The surface that this nanobody covered on ClpS, the ATP-dependent Clp protease adapter protein from Chloroflexota, was made of helices and a neighbouring loop. It mixed exposed aromatic and aliphatic side chains with several acidic ones, offering both greasy patches and polar partners.

The target sequence: MSASDVWHETDTGRETGTDFDEAIEPRVKVFIHNDDVTPYDFVVIILQRFFGLNLLQAEHVTYIAHVSGRAYVTTLPKSEAEKRVGQAHFAAGLEGYPLTFTIEPE

The starting nanobody, a VHH of 117 residues: DVQLVESGGGVVQPGGSLRLSCVASGYSISDLSMGWYRQAPGKEREKVAHIFISGRTLYADSAKGRFTISRDESKNTVYLQMNSLRPEDTAAYYCRAFDFNTAKVYWGQGTLVTVSS

Modelled complex:
Amino acid sequence: MSASDVWHETDTGRETGTDFDEAIEPRVKVFIHNDDVTPYDFVVIILQRFFGLNLLQAEHVTYIAHVSGRAYVTTLPKSEAEKRVGQAHFAAGLEGYPLTFTIEPE
Amino acid sequence: DVQLVESGGGVVQPGGSLRLSCVASGYSISDLSMGWYRQAPGKEREKVAHIFISGRTLYADSAKGRFTISRDESKNTVYLQMNSLRPEDTAAYYCRAFDFNTAKVYWGQGTLVTVSS
């Protein structure tokens, strides 16, 4: 990865690990928080659809959030994390669920 | 379509036990994520217990150590064994099923549990 190309982010728009690794966006941790209202199966589907977890991963994260109050979901570039958290909050809001994700510095 | 029918509710004294049953039809429970919810008069519906397709279980804090969710695939039935019942457990109890393939939610009609002396 070349740090010299931060201001050239626009010359390619591809995933990290290929010929465009110049994005020096900080990476952040995404956490999901337990609540008493949101159905567990809804949590699992949100984790799969917006954060790309497979079924076993999503069930595990849901379990940890339940027993510990919150659970680590994944680490992403900040803008991507904000986008996916926003999508998850919007979907939960349509159903009236208080499901909450937060972002923390890596 | 999945249909869920709860049974086993009734009136019981504090400290008593009840076993709720949720019989599913139209689909195998081995392919469903299922749980129990309850709603007391004037309150929001709340989670009680859940059993994932994997067999892993979760319990609300109010239910831990007193309630046990289980399933019997041969009878296509999910159970909630409720022990050491308290007046605050009085509610309508609902079975919920979720089909991850269709993203459809199914609810039963509910069974009433009353805990009173």
């Amino acid at each position: 990865m070349s740090a010299s190309d931060v201001w050239h982010e626009t010359d390619t728009g591809r995933e990290t690990g290929t010929d465009f690794d110049e994005a020096i966006e900080p990476r952040v941790k995404v956490f999901i928080h337990n609540d008493d209202v949101t159905p567990y199966d809804f949590v699992v589907i949100i984790l799969q659809r917006f954060f790309g977890l497979n079924l076993l991963q999503a069930e595990h994260v849901t379990y940890i959030a339940h027993v510990s109050g919150r659970a680590y979901v994944t680490t992403l570039p900040k803008s991507e994390a904000e986008k996916r958290v926003g999508q998850a909050h919007f979907a939960a809001g349509l159903e009236g669920y208080p499901l909450t994700f937060t972002i923390e510095p890596e | 379509d999945v249909q869920l029918v709860e049974s086993g509710g009734g009136v019981v004294q504090p400290g008593g036990s009840l076993r709720l049953s949720c019989v599913a039809s139209g689909y195998s429970i081995s392919d469903l994520s299922m749980g129990w919810y309850r709603q007391a008069p004037g309150k929001e519906r709340e989670k009680v217990a859940h059993i994932f397709i994997s067999g892993r279980t979760l319990y609300a804090d109010s239910a831990k150590g007193r309630f046990t969710i289980s399933r019997d695939e041969s009878k296509n039935t999910v159970y909630l064994q409720m022990n050491s019942l308290r007046p605050e457990d009085t509610a309508a109890y609902y079975c919920r099923a979720f089909d991850f393939n269709t993203a459809k939610v199914y609810w039963g009609q509910g069974t009433l549990v009353t805990v009173s002396s």

Numbering runs sequentially along each chain and follows no antibody scheme. Nothing was measured in a lab, so every structure and outcome here is a computed prediction.

At the start, the nanobody's CDR2 lay across the target's Y40, E59, T62, Y63 and H66, while CDR3 covered the target's P39, D41, V44, I45 and L55. From the framework, K47 hydrogen-bonded to the backbone of the target's D35 and T38. Each variant was made by mutating the running best, initially this starting design, and was compared with it.

The first variant combined two CDR2 mutations, S to W at position 54 and R to G at position 56. S54 had hydrogen-bonded to the target's E59, and R56 had rested against the target's Y63. This binder was predicted to be a weaker hit than the running best. W54 lay against the target's L56, E59 and Y63, G56 made no lasting contact, and the nanobody's F52 traded the target's Y40 for Y63. The added bulk may not have repaid the lost hydrogen bond and arginine contact, though the two effects could not be separated.

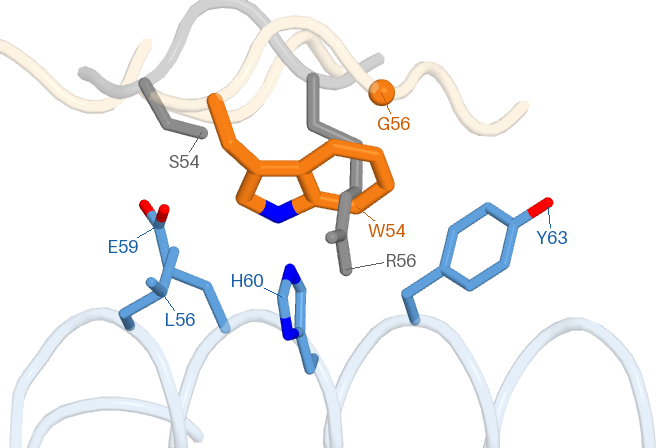
S to W at 54 and R to G at 56 near the target's L56, E59, H60 and Y63, with old side chains gray, new ones orange and target residues blue. The close-ups each come from a single predicted structure, whose polar contacts are dashed; the text counts only contacts that most of the models share.

Next came L to S at position 58 in CDR2, with R to Y at position 96 in CDR3. L58 had sat among the target's Y40, Y63 and H66, while R96 had touched the target's P39 and formed a salt bridge with its D41. Predicted binding worsened sharply, and the variant could not be placed reliably on the target. A hydrophobic contact and a charge pair had gone together, and either loss might have been responsible.

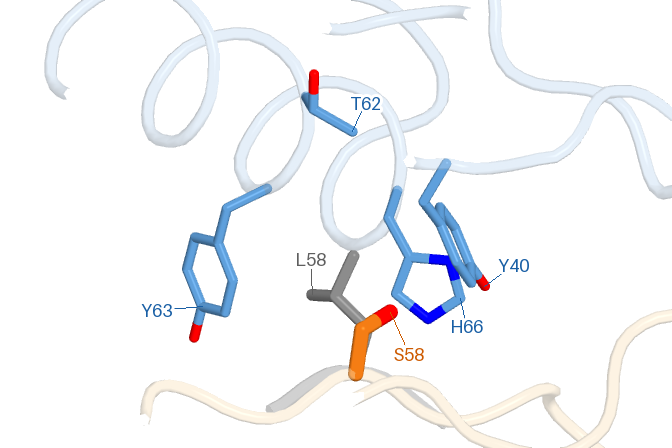
L to S at 58, laid onto the earlier design's pose, with the target's Y40, T62, Y63 and H66.

R to S at position 96 was then tried alone, replacing the arginine that met the target's P39 and D41. The predicted outcome was a large loss of affinity, again without a trustworthy binding arrangement. Serine is short and uncharged, so the likely cost was the salt bridge to the aspartate.

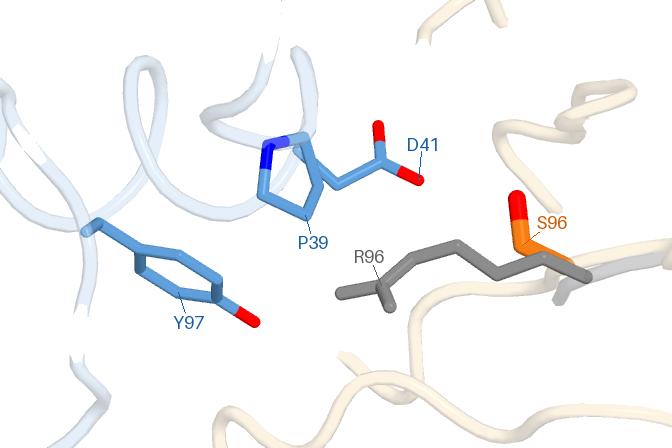
R to S at 96, with the target's P39, D41 and Y97.

L to N at position 58 put an amide of similar size where leucine had met the target's Y40, Y63 and H66. The interface was expected to become much weaker, and no dependable placement emerged. Asparagine gives up favorable contacts with water when buried, and these rings probably offered it little in return.

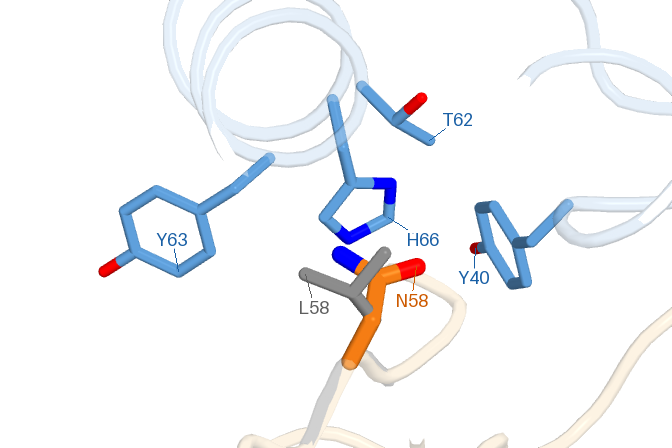
L to N at 58, laid onto the earlier design's pose, with the target's Y40, T62, Y63 and H66.

F to A at position 100 removed a CDR3 ring that had spanned the target's D41, V44, I45 and L55. The modelled complex seemed about as tightly bound as before, and the mutation was not kept. A100 had no consistent contact with the target, so the phenylalanine had apparently contributed little overall despite its broad reach.

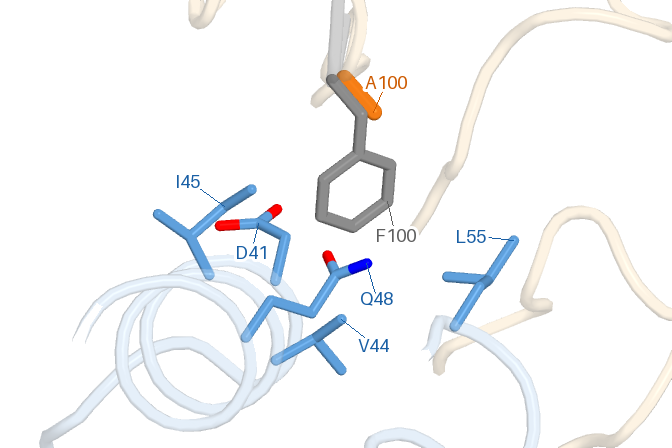
F to A at 100, with the target's D41, V44, I45, Q48 and L55.

L to I at position 58 moved the branch point of the side chain nestled against the target's Y40, Y63 and H66. This binder was predicted to be a stronger hit and became the running best. I58 kept those neighbours and also reached the target's T62, while the backbone of the nanobody's I53 gained a hydrogen bond to the target's E59. Branching closer to the backbone probably gave a snugger fit with the same hydrophobic character.

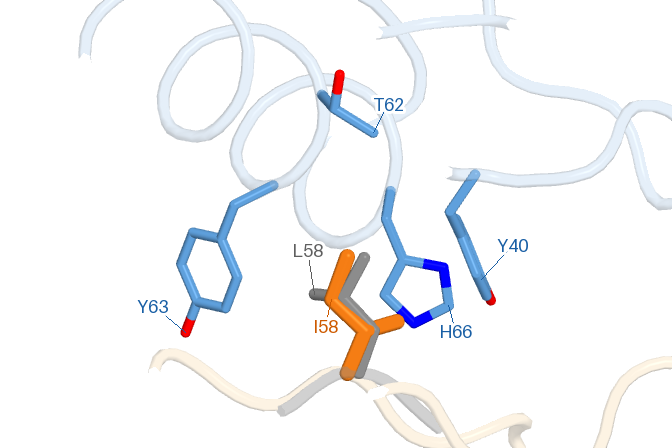
L to I at 58, with the target's Y40, T62, Y63 and H66.

I to F at position 53 enlarged the CDR2 residue whose backbone now bonded to the target's E59. Binding worsened in the prediction. F53 kept that bond and touched the target's L55, but the nanobody's I58 lost contact with the target's T62. The ring may have gained its own contact by nudging the loop out of a better fit.

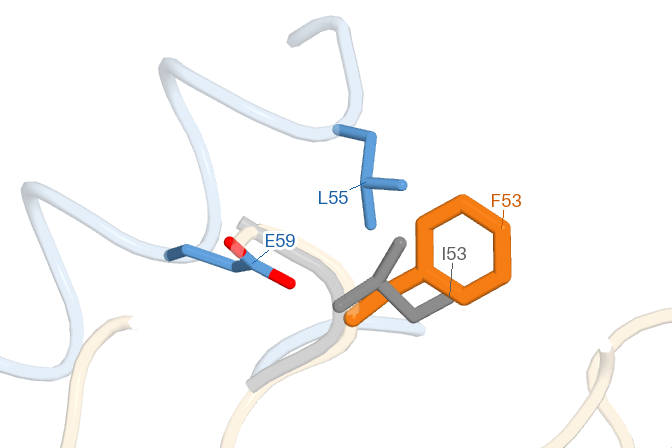
I to F at 53, with the target's L55 and E59.

R to Q at position 56 replaced an arginine that, in the running best, lay against the target's Y63 and hydrogen-bonded to its H60. The prediction showed essentially no change in affinity, and the arginine stayed. Q56 kept the contact with Y63 but not the bond, suggesting that neither that bond nor the positive charge mattered much.

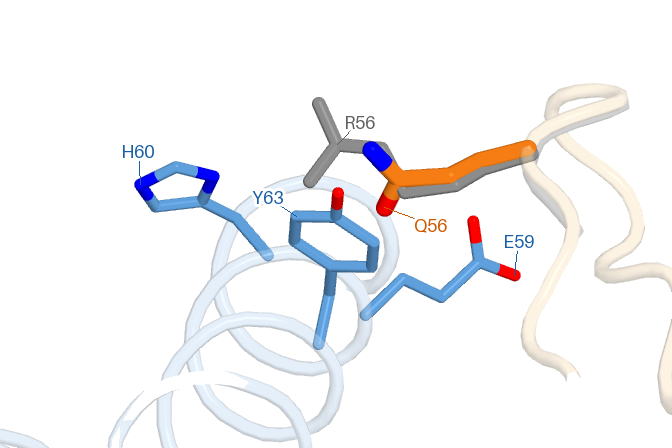
R to Q at 56, with the target's E59, H60 and Y63.

F to W at position 98 enlarged a CDR3 ring resting on the target's D41 and I45. The computed interface became much weaker. W98 touched the same residues, while the nanobody's F100 lost the target's V44. Crowding by the larger indole was one possibility, but so small a change in contacts did not explain the size of the drop.

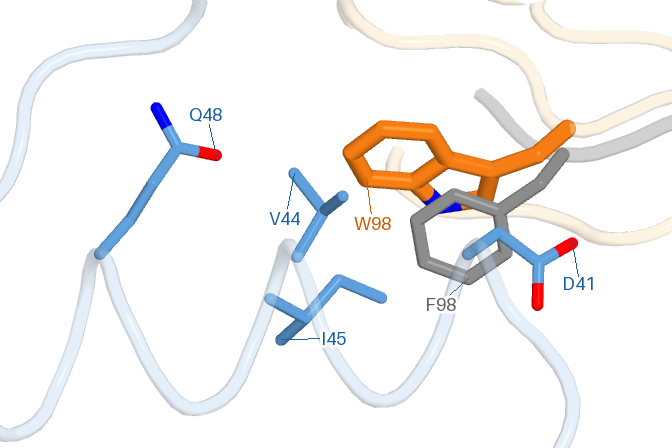
F to W at 98, with the target's D41, V44, I45 and Q48.

Another variant paired F to N at position 52 with R to V at position 96. F52 had lain against the target's Y40, E59 and T62, and R96 had met its P39 and D41. The complex was predicted to be far more loosely bound, with no credible placement. Losing the salt bridge might have been enough, given the serine result at 96, so this said little about N52 itself.

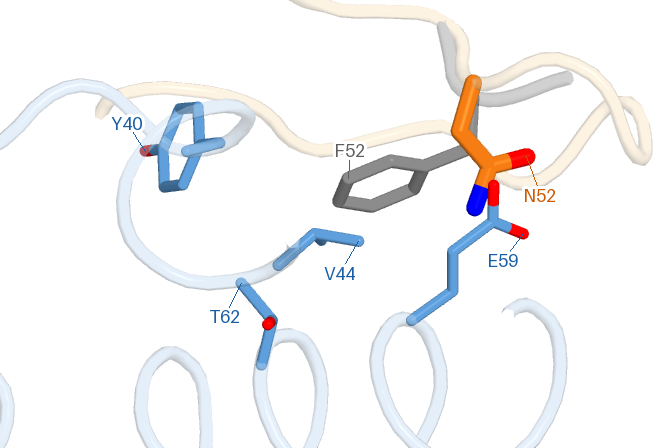
F to N at 52, laid onto the earlier design's pose, with the target's Y40, V44, E59 and T62.

Y to F at position 59 removed the hydroxyl from a CDR2 residue whose backbone hydrogen-bonded to the target's H66. This binder came out as a comparable hit in the prediction and was not adopted. F59 made the same bond, as one would expect of a contact that did not use the side chain.

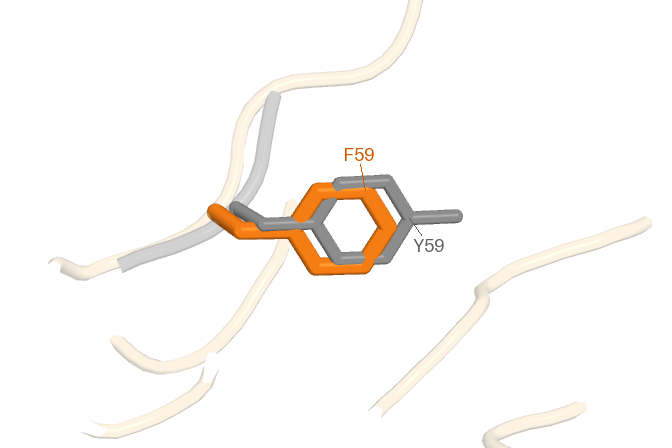
Y to F at 59, with no target residue near enough to be drawn.

I to H at position 58 placed an imidazole where isoleucine had met the target's Y40, T62, Y63 and H66. Predicted binding worsened greatly, and the variant found no convincing position on the target. Histidine is flat and polar, and together with the asparagine result this suggested that the site preferred an aliphatic side chain.

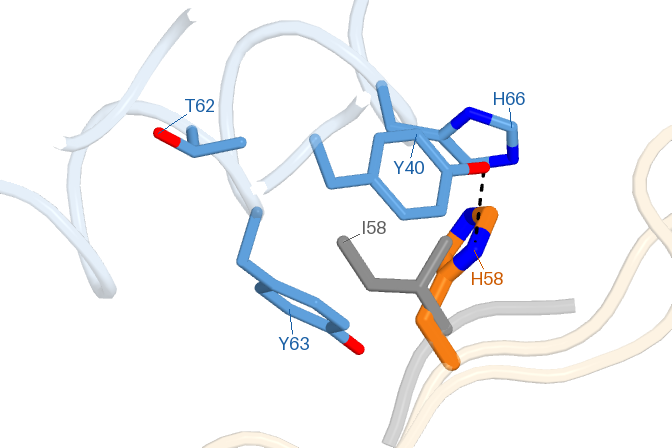
I to H at 58, with the target's Y40, T62, Y63 and H66.

S to N at position 54 came together with F to G at position 100. S54 had bonded to the target's E59, and F100 had covered its D41, V44, I45 and L55. A large loss of affinity was predicted. N54 held no stable contact, and G100 only grazed the target's Q48 and L55. The nanobody's S33 and I53 made new contacts with the target's E59, and F98 with its V44, but F52, I58 and R96 lost the target's Y40, T62 and P39, respectively. Since alanine had been tolerated at 100, the cause may have been the loss of S54, glycine's flexibility, or both.

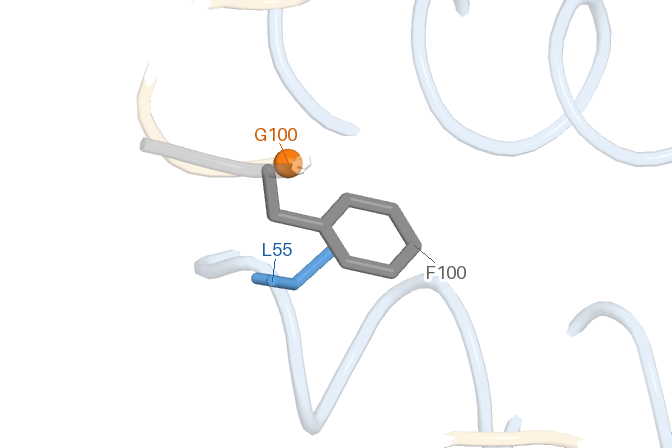
F to G at 100, with the old binder laid onto the new pose, near the target's L55.

R to I at position 56 was combined with F to A at position 100. R56 had engaged the target's H60 and Y63, and F100 its D41, V44, I45 and L55. The interface was predicted to become stronger, and both mutations entered the running best. I56 rested against the target's E59 and Y63, while A100 only brushed its I45. A compact hydrophobic side chain beside the tyrosine plausibly helped, since the alanine alone had been neutral in an earlier background, but I56 was never tried by itself.

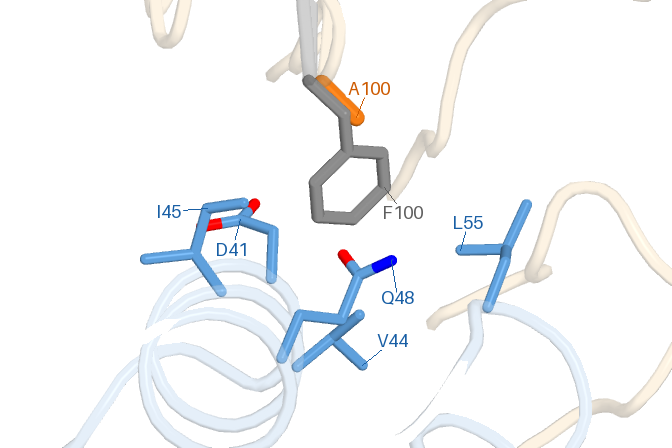
F to A at 100, with the target's D41, V44, I45, Q48 and L55.

F to Y at position 52 and I to L at position 53 followed. In the running best, F52 touched the target's Y40, V44, E59 and T62, while I53 touched its L55 and bonded through the backbone to its E59. The modelled complex seemed far more loosely bound. Y52 gained a hydrogen bond to the backbone of Y40 but lost T62, and L53 kept its bond but lost L55. Accommodating the hydroxyl may have shifted the ring, though the leucine could also have been responsible.

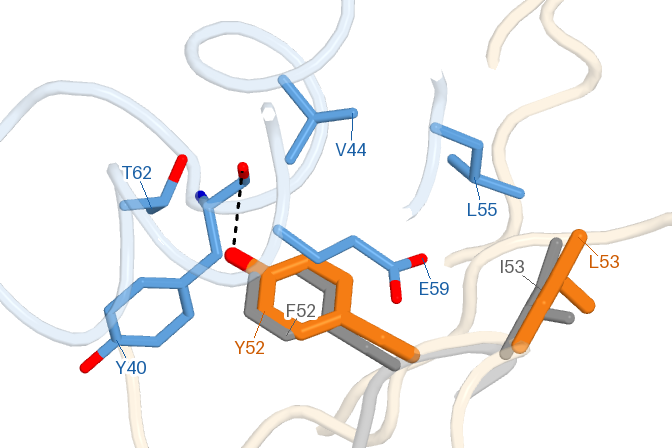
F to Y at 52 and I to L at 53, with the target's Y40, V44, L55, E59 and T62.

F to A at position 98 cut away the ring that lay on the target's D41 and I45. This binder was predicted to be a stronger hit and became the running best. A98 still touched D41, and the nanobody's A103 took over the contact with I45. With tryptophan having fared poorly here, a reasonable inference was that less bulk let CDR3 settle more comfortably against the helix.

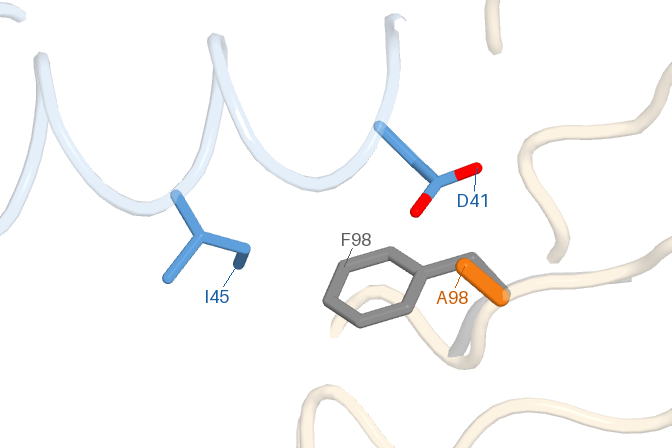
F to A at 98, with the target's D41 and I45.

S to H at position 54 was paired with I to Y at position 56. S54 had bonded to the target's E59 through both backbone and side chain, and I56 had touched its E59 and Y63. Predicted binding worsened. H54 kept both kinds of bond and reached the target's L55 and L56, Y56 added a hydrogen bond to its H60, and the nanobody's A100 met its L55. However, I58 lost the target's T62, so the larger side chains may have disturbed the loop's fit even as they added contacts.

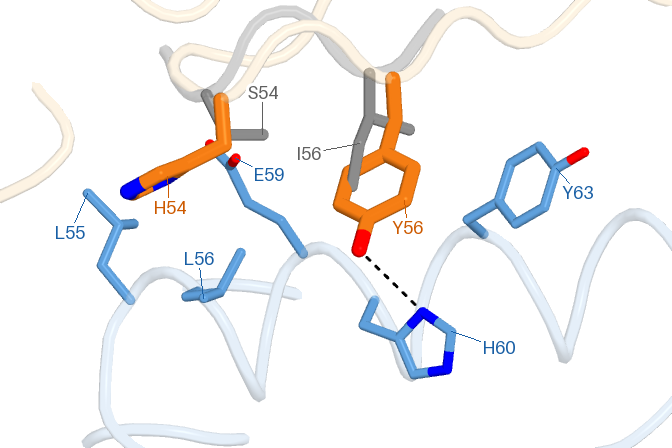
S to H at 54 and I to Y at 56, with the target's L55, L56, E59, H60 and Y63.

Y to L at position 59 removed the whole ring from the residue whose backbone bonded to the target's H66. No real change in affinity was predicted, and the tyrosine stayed. L59 preserved the bond, again suggesting that this position contributed through its main chain.

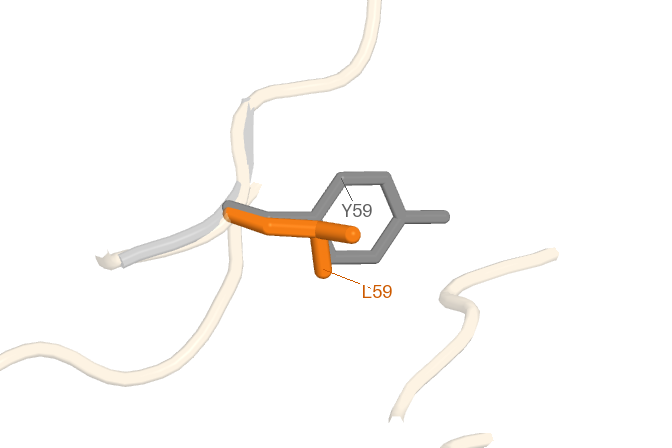
Y to L at 59, with no target residue within drawing range.

The overall best design carried L to I at position 58, R to I at position 56, F to A at position 100 and F to A at position 98. It had a confidently modelled interface and was predicted to bind far better than the start.

Its sequence: DVQLVESGGGVVQPGGSLRLSCVASGYSISDLSMGWYRQAPGKEREKVAHIFISGITIYADSAKGRFTISRDESKNTVYLQMNSLRPEDTAAYYCRAADANTAKVYWGQGTLVTVSS

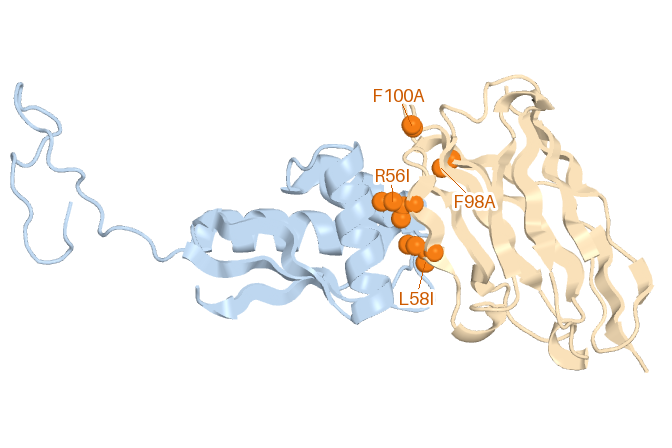
The whole final complex, with the target pale blue, the nanobody pale orange and the side chains that differ from the start as orange spheres.

For this target, the predictions favored an aliphatic side chain at nanobody position 58, best of all isoleucine, set among the target's Y40, T62, Y63 and H66. They also favored arginine at 96, paired with the target's D41. Every variant with a polar residue at 58 or without that arginine fared far worse.

Around those anchors, the favored CDR2 had F52 against the target's Y40, I53 and S54 bonding to its E59, and I56 beside its Y63, although most evidence for these came from paired mutations. Position 59 accepted different hydrophobic side chains, and the framework contacts of K47 went untested. In CDR3, alanine was favored at 98 and was sufficient at 100.

The predictions argued against a bigger ring at 98 and against new aromatic side chains at 52, 53, 54 and 56, at least in the combinations tried. They favored compact side chains that fitted closely, even where bulkier ones reached more of the target.